Engineer: A histidine sits on a strand of our target, among mostly nonpolar neighbours and several aspartates. The protein is a DUF4352 domain-containing protein from Microbacterium, and the binder is a nanobody.

Target sequence: MLVCAWFVSGATPDGERRLEDPFIVPAAVSTSVEGRNLGIEVTSLVLADRVSTGGWWAEGTFLVVELDAWAVRTESPAALSVANLVIGDDTYSASERPGDYDDDASLAGRGLFLEHPLAGAIVFELPADVATAHGTLRLALSGEVADSVIVVPVDFAGLEHRAEQALPDVAWANP

Starting nanobody: QVQLQESGGGLVQPGGSLRLSCAASGTIFSYLFLGWYRQAPGKERELVASILSTGNTNYAESVEGRFTISRDNVKNTLYLQMNSLKPEDTAMYYCRDDVYLSWGQGTQVTVSS

Co-folded model of the target and the binder:
């Protein structure tokens, strides 16, 4: 099935786009990739038993994703609004708890900029039995339009597992 | 999008071998992150083996040393070589693509004396 051309005859004047076929961009850790408007480079994937930022902490099973993210074409809009981890039939959204404590503890949902990558972390709270699973990290600027979805494989058995991981503050990746 | 079709299941005696195949179409096969899952009656679907686009493999503990996952990027086919089969390996086996989140329809493996 093809994504429809930018202008297709139909009920919508001057342009109709099919929104059910997202553009998938497979990526590897440590490789910069760009979709239509989202650019990313995942720089670290680790499992942690405890995550912390400032005076806040939580214990559990966490995937901590460190990445650089940027806008490719426009900043209006360019928020990193989709951050999901899919394992088999299960979907896990990025944790809101670190960002609820400190906006700078999470890159999830952050507005992105042209030519100036932001570096930061995204945290997933997972069941304890994930250590032998295989899944994909899925990143996009929007879940409601036919935007690019960048897909990064996650092999949990191969990840470093730390007792504790401090979450880096969101900062310019190349100051 | 991606279509996956399994084959090679059947009835086999304990200690026997089977080779499952999964033909993939509708995308660039070499980009796919692939795996085999299985589901026994009344149980949840579980990962058996996976193979990344890089060729890196992972196995469930219950099958390690007995099963081998492989891919042929020329034939666009994923394989599972199953040796030393046990009755507890009886299940429906599914091919999975983690890039487009596609499942095959499954192929039955029955290990029975």
């Amino acid at each position: 099935m093809l994504v429809c051309a930018w202008f297709v005859s139909g009920a919508t004047p001057d342009g109709e786009r099919r929104l059910e076929d997202p553009f998938i961009v497979p990526a590897a850790v440590s490789t910069s990739v760009e979709g239509r408007n989202l650019g990313i480079e995942v720089t670290s994937l680790v499992l942690a038993d405890r995550v912390s930022t400032g005076g806040w902490w939580a214990e559990g099973t966490f995937l901590v994703v460190e990445l650089d993210a940027w806008a490719v074409r426009t900043e209006s809009p360019a928020a990193l609004s989709v951050a999901n981890l899919v394992i088999g039939d299960d979907t896990y959204s990025a944790s809101e708890r670190p960002g609820d404590y400190d906006d700078d503890a999470s890159l999830a949902g952050r507005g992105l900029f042209l030519e100036h990558p932001l570096a930061g972390a995204i945290v997933f709270e997972l069941p304890a039995d994930v250590a032998t699973a295989h899944g994909t990290l899925r990143l996009a600027l929007s879940g409601e339009v036919a935007d690019s979805v960048i897909v990064v494989p996650v092999d949990f058995a191969g990840l470093e597992h730390r007792a504790e991981q401090a979450l880096p503050d969101v900062a310019w990746a190349n100051p | 999008q991606v279509q996956l079709q399994e084959s090679g299941g059947g009835l086999v005696q304990p200690g026997g071998s089977l080779r499952l195949s999964c033909a993939a179409s509708g995308t660039i096969f070499s980009y796919l992150f692939l795996g085999w899952y299985r589901q026994a009656p009344g149980k949840e679907r579980e990962l058996v083996a996976s193979i990344l686009s890089t060729g890196n493999t992972n196995y469930a503990e219950s099958v390690e040393g007995r099963f081998t996952i492989s891919r042929d990027n020329v034939k666009n086919t994923l394989y599972l070589q199953m040796n030393s089969l046990k009755p507890e390996d009886t299940a429906m086996y599914y091919c999975r693509d983690d890039v487009y989140l596609s499942w095959g329809q499954g192929t039955q493996v029955t290990v029975s004396s």

How do they meet?

Analyst: All structures and binding effects here are predicted by computation, not measured. Numbering is sequential along each chain, rather than by an antibody scheme. That histidine, target H134, touches binder S50 and L52 in CDR2 and D98 in CDR3. CDR1 lies against target P26, T136 and P153, while the CDR3 backbone hydrogen-bonds to target R138. This design is our first baseline.

Engineer: What do F33M in CDR1 and S50R in CDR2 do? F33 rests on target T136 and P153, and S50 on H134.

Analyst: Predicted affinity falls sharply, and no reliable binding arrangement emerges. Arginine may be too bulky beside H134, but the edits' effects cannot be separated.

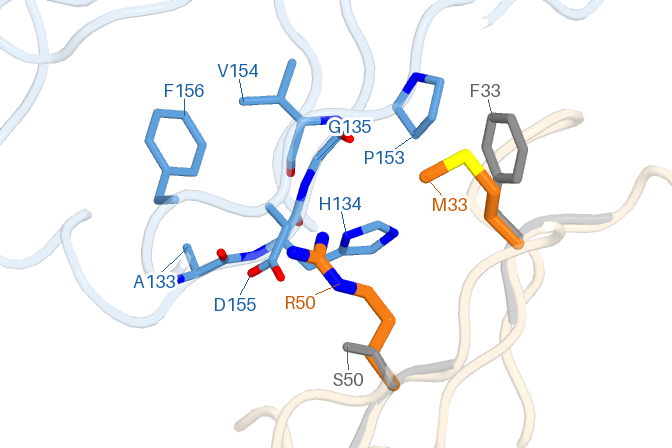
F33M and S50R overlaid on the baseline pose near target H134 and P153, with old side chains gray, new ones orange and target residues blue. Only one of the repeated predictions is pictured each time, with dashes for its possible hydrogen bonds; a bond that most other predictions lack is treated as absent in the text.

Engineer: And L52H with N58Y, both in CDR2? L52 contacts target H134, while N58 only grazes T132, A133, D155 and A157.

Analyst: This mutant underperforms in silico. H52 lies against target P153, and Y58 meets T132 and hydrogen-bonds to its backbone. Those contacts do not explain the loss.

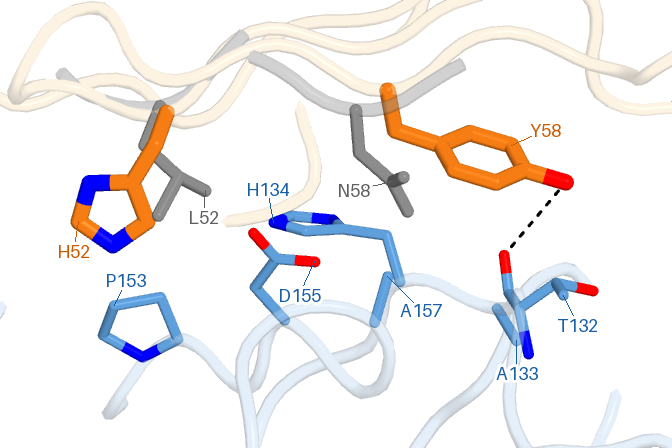
N58Y and L52H near target T132, H134 and P153.

Engineer: Suppose L52H comes with D98L? L52 and D98 both touch target H134, D98 through a hydrogen bond, and D98's backbone bonds to R138.

Analyst: The pair is predicted to weaken binding greatly, leaving no trustworthy pose. Leucine cannot reproduce aspartate's side-chain hydrogen bond, which may contribute.

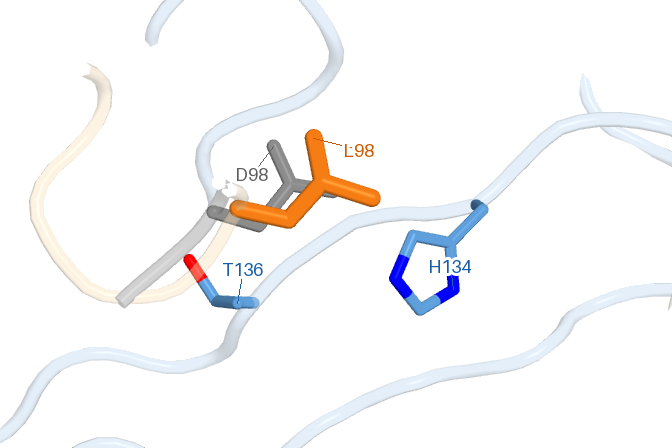
D98L overlaid on the baseline pose near target H134 and T136.

Engineer: What about F33L, L52H and N56S? F33 touches target T136 and P153, L52 touches H134, and N56 in CDR2 has no stable partner.

Analyst: Predicted affinity rises, and all three edits enter the baseline. The binder shifts: L33 meets target H134 and G135, H52 nestles against H134 and P153 through D155, and S56 hydrogen-bonds to H134 and D155. Binder V99 gains target V151 and Y100 gains P26, while R96 releases target G88 and L101 leaves V86. Binder S50 trades packing on H134 for a hydrogen bond. A more polar CDR2 plausibly suits this histidine and aspartate, though no single edit can take the credit.

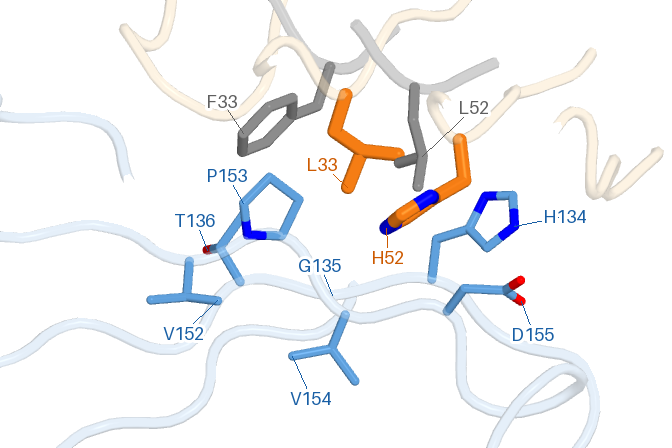
F33L and L52H near target H134, G135 and P153 through D155.

Engineer: What happens with the reversal H52L alone? H52 now touches target H134, P153, V154 and D155.

Analyst: The mutant is predicted to bind far more weakly. L52 keeps only H134, the pose moves, binder S56 loses its bonds to H134, and binder Y31 leaves target P26. Histidine's flat, polar ring seems to hold CDR2 in place. Since earlier mutants carrying L52H underperform, its value probably depends on its neighbours.

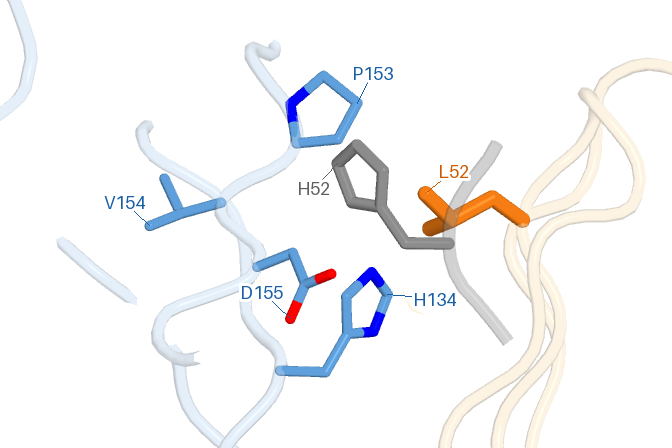
H52L near target H134, P153, V154 and D155.

Engineer: How about Y31F with S56G? Y31 in CDR1 lies on target P26 and A28, and S56 bonds to H134 and D155.

Analyst: It underperforms badly in silico. F31 has no lasting contact, and G56 merely brushes H134. Binder N58 gains target T132, but H52 loses P153 and Y100 loses P26. Each edit removes a hydroxyl, and either loss could matter.

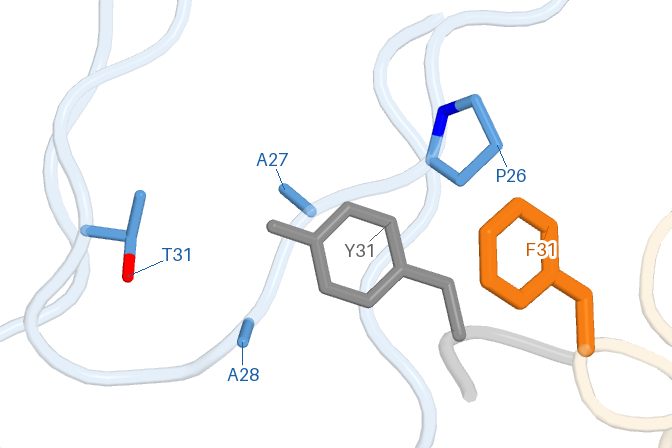
Y31F near target P26, A27 and A28.

Engineer: And D98V? In this baseline, D98 contacts the target only through a backbone hydrogen bond to R138.

Analyst: Predicted affinity falls steeply, with no dependable pose. The contact alone does not explain that, since valine has the same backbone groups. Perhaps aspartate helps shape CDR3.

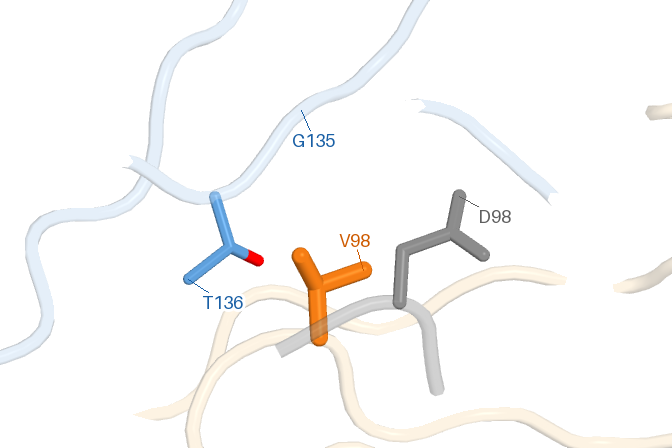
D98V near target G135 and T136.

Engineer: Take Y31R, L33F and S50G together. Y31 touches target P26 and A28, L33 touches H134 and G135, and S50 bonds to H134.

Analyst: They are predicted to weaken binding severely, and the nanobody cannot be placed with confidence. Added charge, added bulk or the missing hydroxyl could each be responsible.

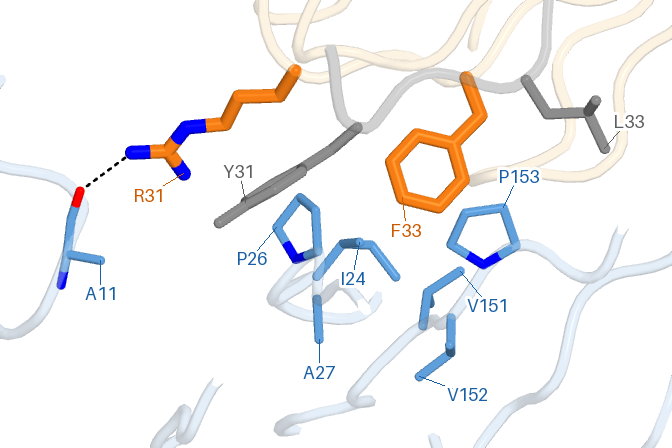
L33F and Y31R near target I24, P26, V151 and P153.

Engineer: What does Y31R do by itself, replacing the ring on target P26 and A28?

Analyst: That mutant is also predicted to bind much more weakly, without a settled pose. Proline and alanine offer a nonpolar surface, probably a poor partner for a charged group.

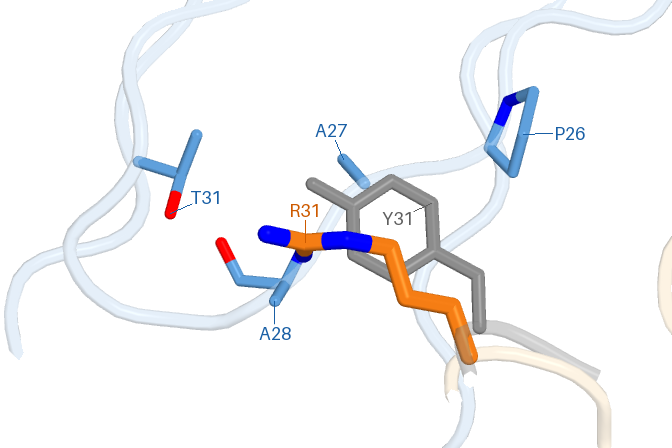
Y31R overlaid on the baseline pose near target P26 and A28.

Engineer: What about V99Y in CDR3? V99 sits against target P26 and V151, with its backbone bonded to R138.

Analyst: Predicted affinity falls. Y99 keeps those contacts and adds target I24 and P153, but the binder shifts. It gains contact with target G88, while H52 loses P153 and S56 loses its bonds to H134. The larger ring seems to gain local packing at CDR2's expense.

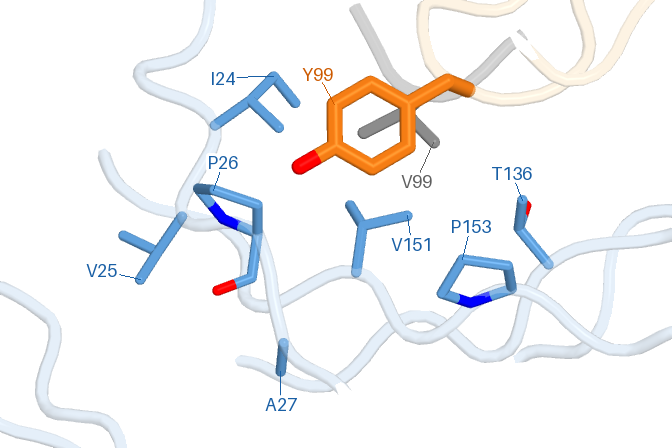
V99Y near target I24, P26, V151 and P153.

Engineer: And L33A, H52L and S56F? All three old residues touch target H134. L33 also meets G135, H52 spans P153 through D155, and S56 bonds to D155.

Analyst: This combination underperforms by a wide margin in silico and yields no credible pose. H52L is already costly alone, so the share of the other edits is unknown.

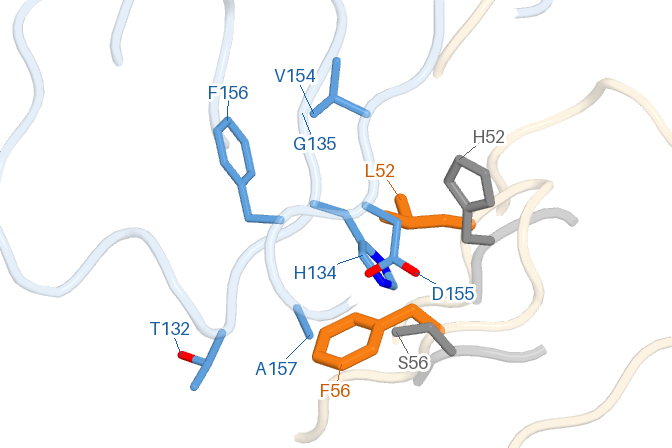
H52L and S56F overlaid on the baseline pose near target H134 and D155.

Engineer: How does D98Q fare, at the residue whose backbone bonds to target R138?

Analyst: It is predicted to weaken binding greatly, and the docking becomes uncertain. Polar glutamine substitutes no more successfully than valine, suggesting that aspartate's charge or particular geometry matters.

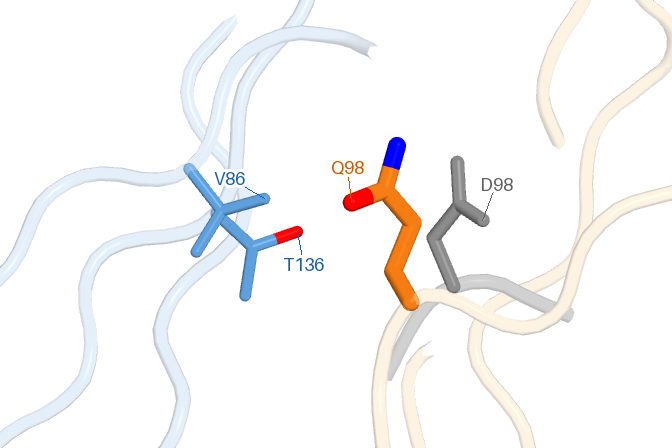
D98Q near target V86 and T136.

Engineer: And Y31E, putting an acid where tyrosine meets target P26 and A28?

Analyst: Predicted affinity falls a long way, with no convincing pose. Taken with Y31R, this suggests that the patch tolerates neither charge.

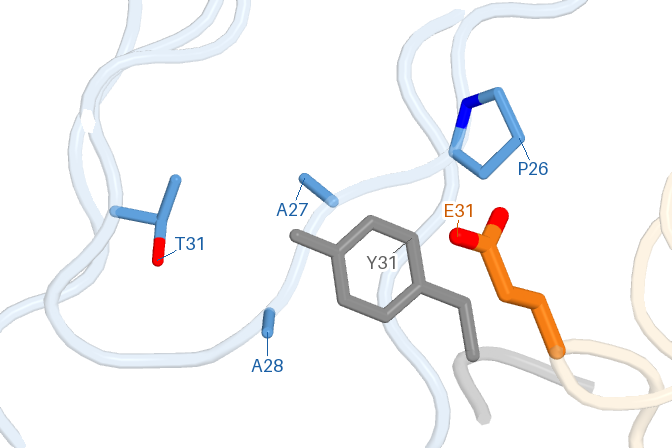
Y31E near target P26, A27 and A28.

Engineer: What about S50A? The serine hydrogen-bonds to target H134.

Analyst: The mutant is predicted to bind far more weakly, and no clear pose remains. Alanine lacks only the hydroxyl, which points to that hydrogen bond being important.

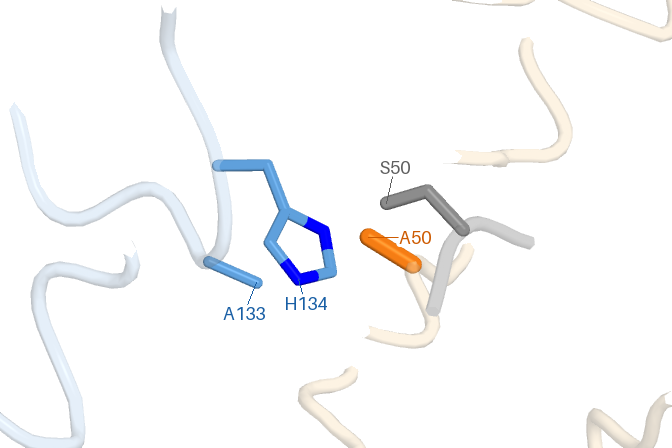
S50A near target A133 and H134.

Engineer: And S50I, swapping that same partner of target H134 for a larger hydrophobic group?

Analyst: It underperforms heavily in silico, again without a reliable placement. Extra nonpolar surface apparently cannot replace the hydroxyl, and it may crowd the histidine.

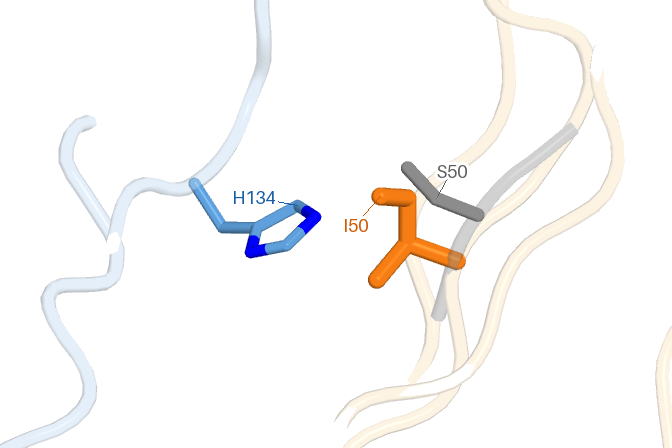
S50I beside target H134.

Engineer: What does V99E do? The valine contacts target P26 and V151, plus R138 through its backbone.

Analyst: This edit is predicted to weaken binding sharply, leaving the pose unresolved. Although R138 is nearby, burying a carboxylate against proline and valine is probably too costly.

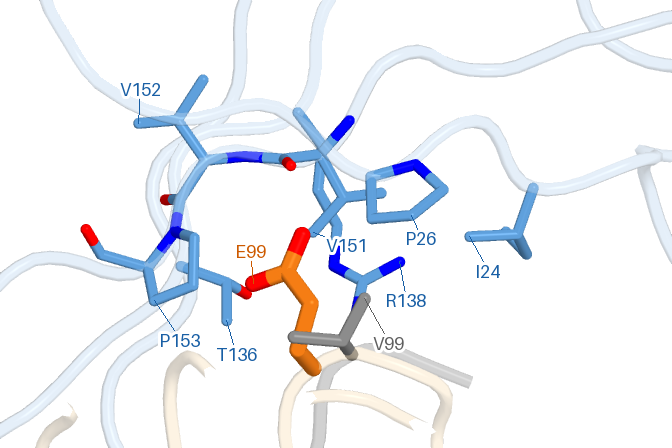
V99E overlaid on the baseline pose near target P26, R138 and V151.

Engineer: How about Y31V with T54A? Y31 rests on target P26 and A28, and T54 in CDR2 hydrogen-bonds to D155.

Analyst: The mutant is predicted to bind more tightly and becomes the baseline. V31 keeps the P26 contact, while A54 has no persistent partner. A compact nonpolar side chain seems sufficient at P26, but the contacts do not explain the gain, and neither edit is isolated.

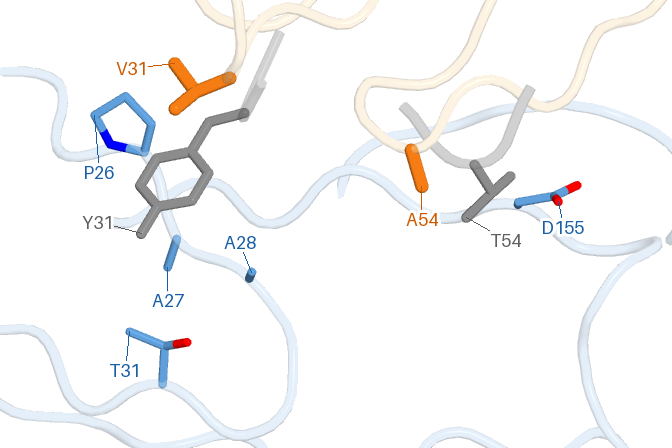
Y31V and T54A near target P26, A28 and D155.

Engineer: And S53P in CDR2? That serine only skims target P153.

Analyst: Predicted affinity rises greatly, and the edit is kept. Binder P53 now packs against target P153. Proline's ring supplies nonpolar surface, and its restricted backbone may also steady the loop next to H52.

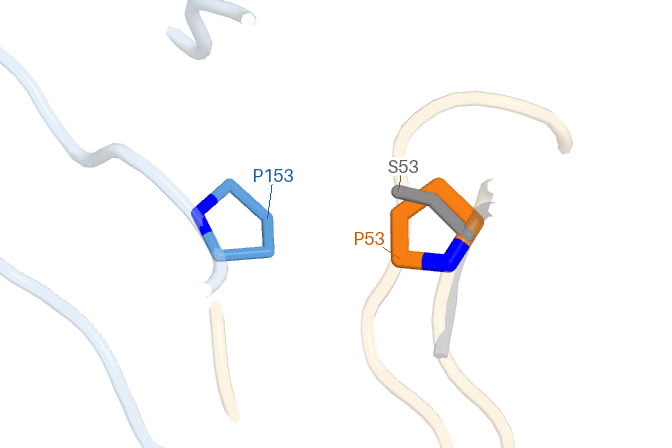
S53P beside target P153.

Engineer: Which design comes out best overall?

Analyst: That one, carrying Y31V, F33L, L52H, S53P, T54A and N56S. It far outperforms the starting nanobody in silico, and its interface is predicted with confidence.

Final sequence: QVQLQESGGGLVQPGGSLRLSCAASGTIFSVLLLGWYRQAPGKERELVASIHPAGSTNYAESVEGRFTISRDNVKNTLYLQMNSLKPEDTAMYYCRDDVYLSWGQGTQVTVSS

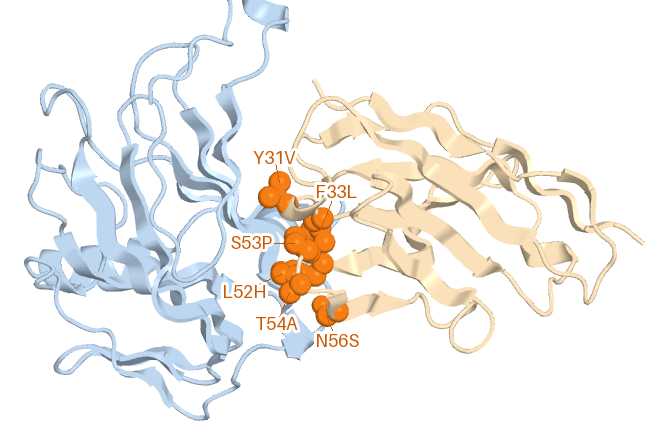
The whole final complex, with the target pale blue, the binder pale orange and side chains that differ from the start as orange spheres.

Engineer: So what does this target want from a binder?

Analyst: The predictions favor a close, partly polar fit around target H134 and the stretch from P153 to D155. On the binder, that means a small hydroxyl at 50, histidine at 52 and proline at 53, each supported by a single-edit comparison. In the final model, H52 also hydrogen-bonds to the backbone of target P153. Binder L33 and S56 complete the fit, though their support comes only from combined edits.

Target P26 and its surroundings appear to prefer uncharged packing. The favored design puts valine at binder positions 31 and 99, with Y100 lying across target I24 and P26. CDR3 holds target R138 through the backbones of D98 and V99 and the side chain of L101. Framework R45 forms a salt bridge with target D89, although no edit tests it.

The predictions argue against charge at binder positions 31 and 99, replacing D98, removing the hydroxyl of S50, and returning H52 to leucine. They also disfavor tyrosine at 99, where added contacts come with a shift that disturbs CDR2's hold on target H134 and P153.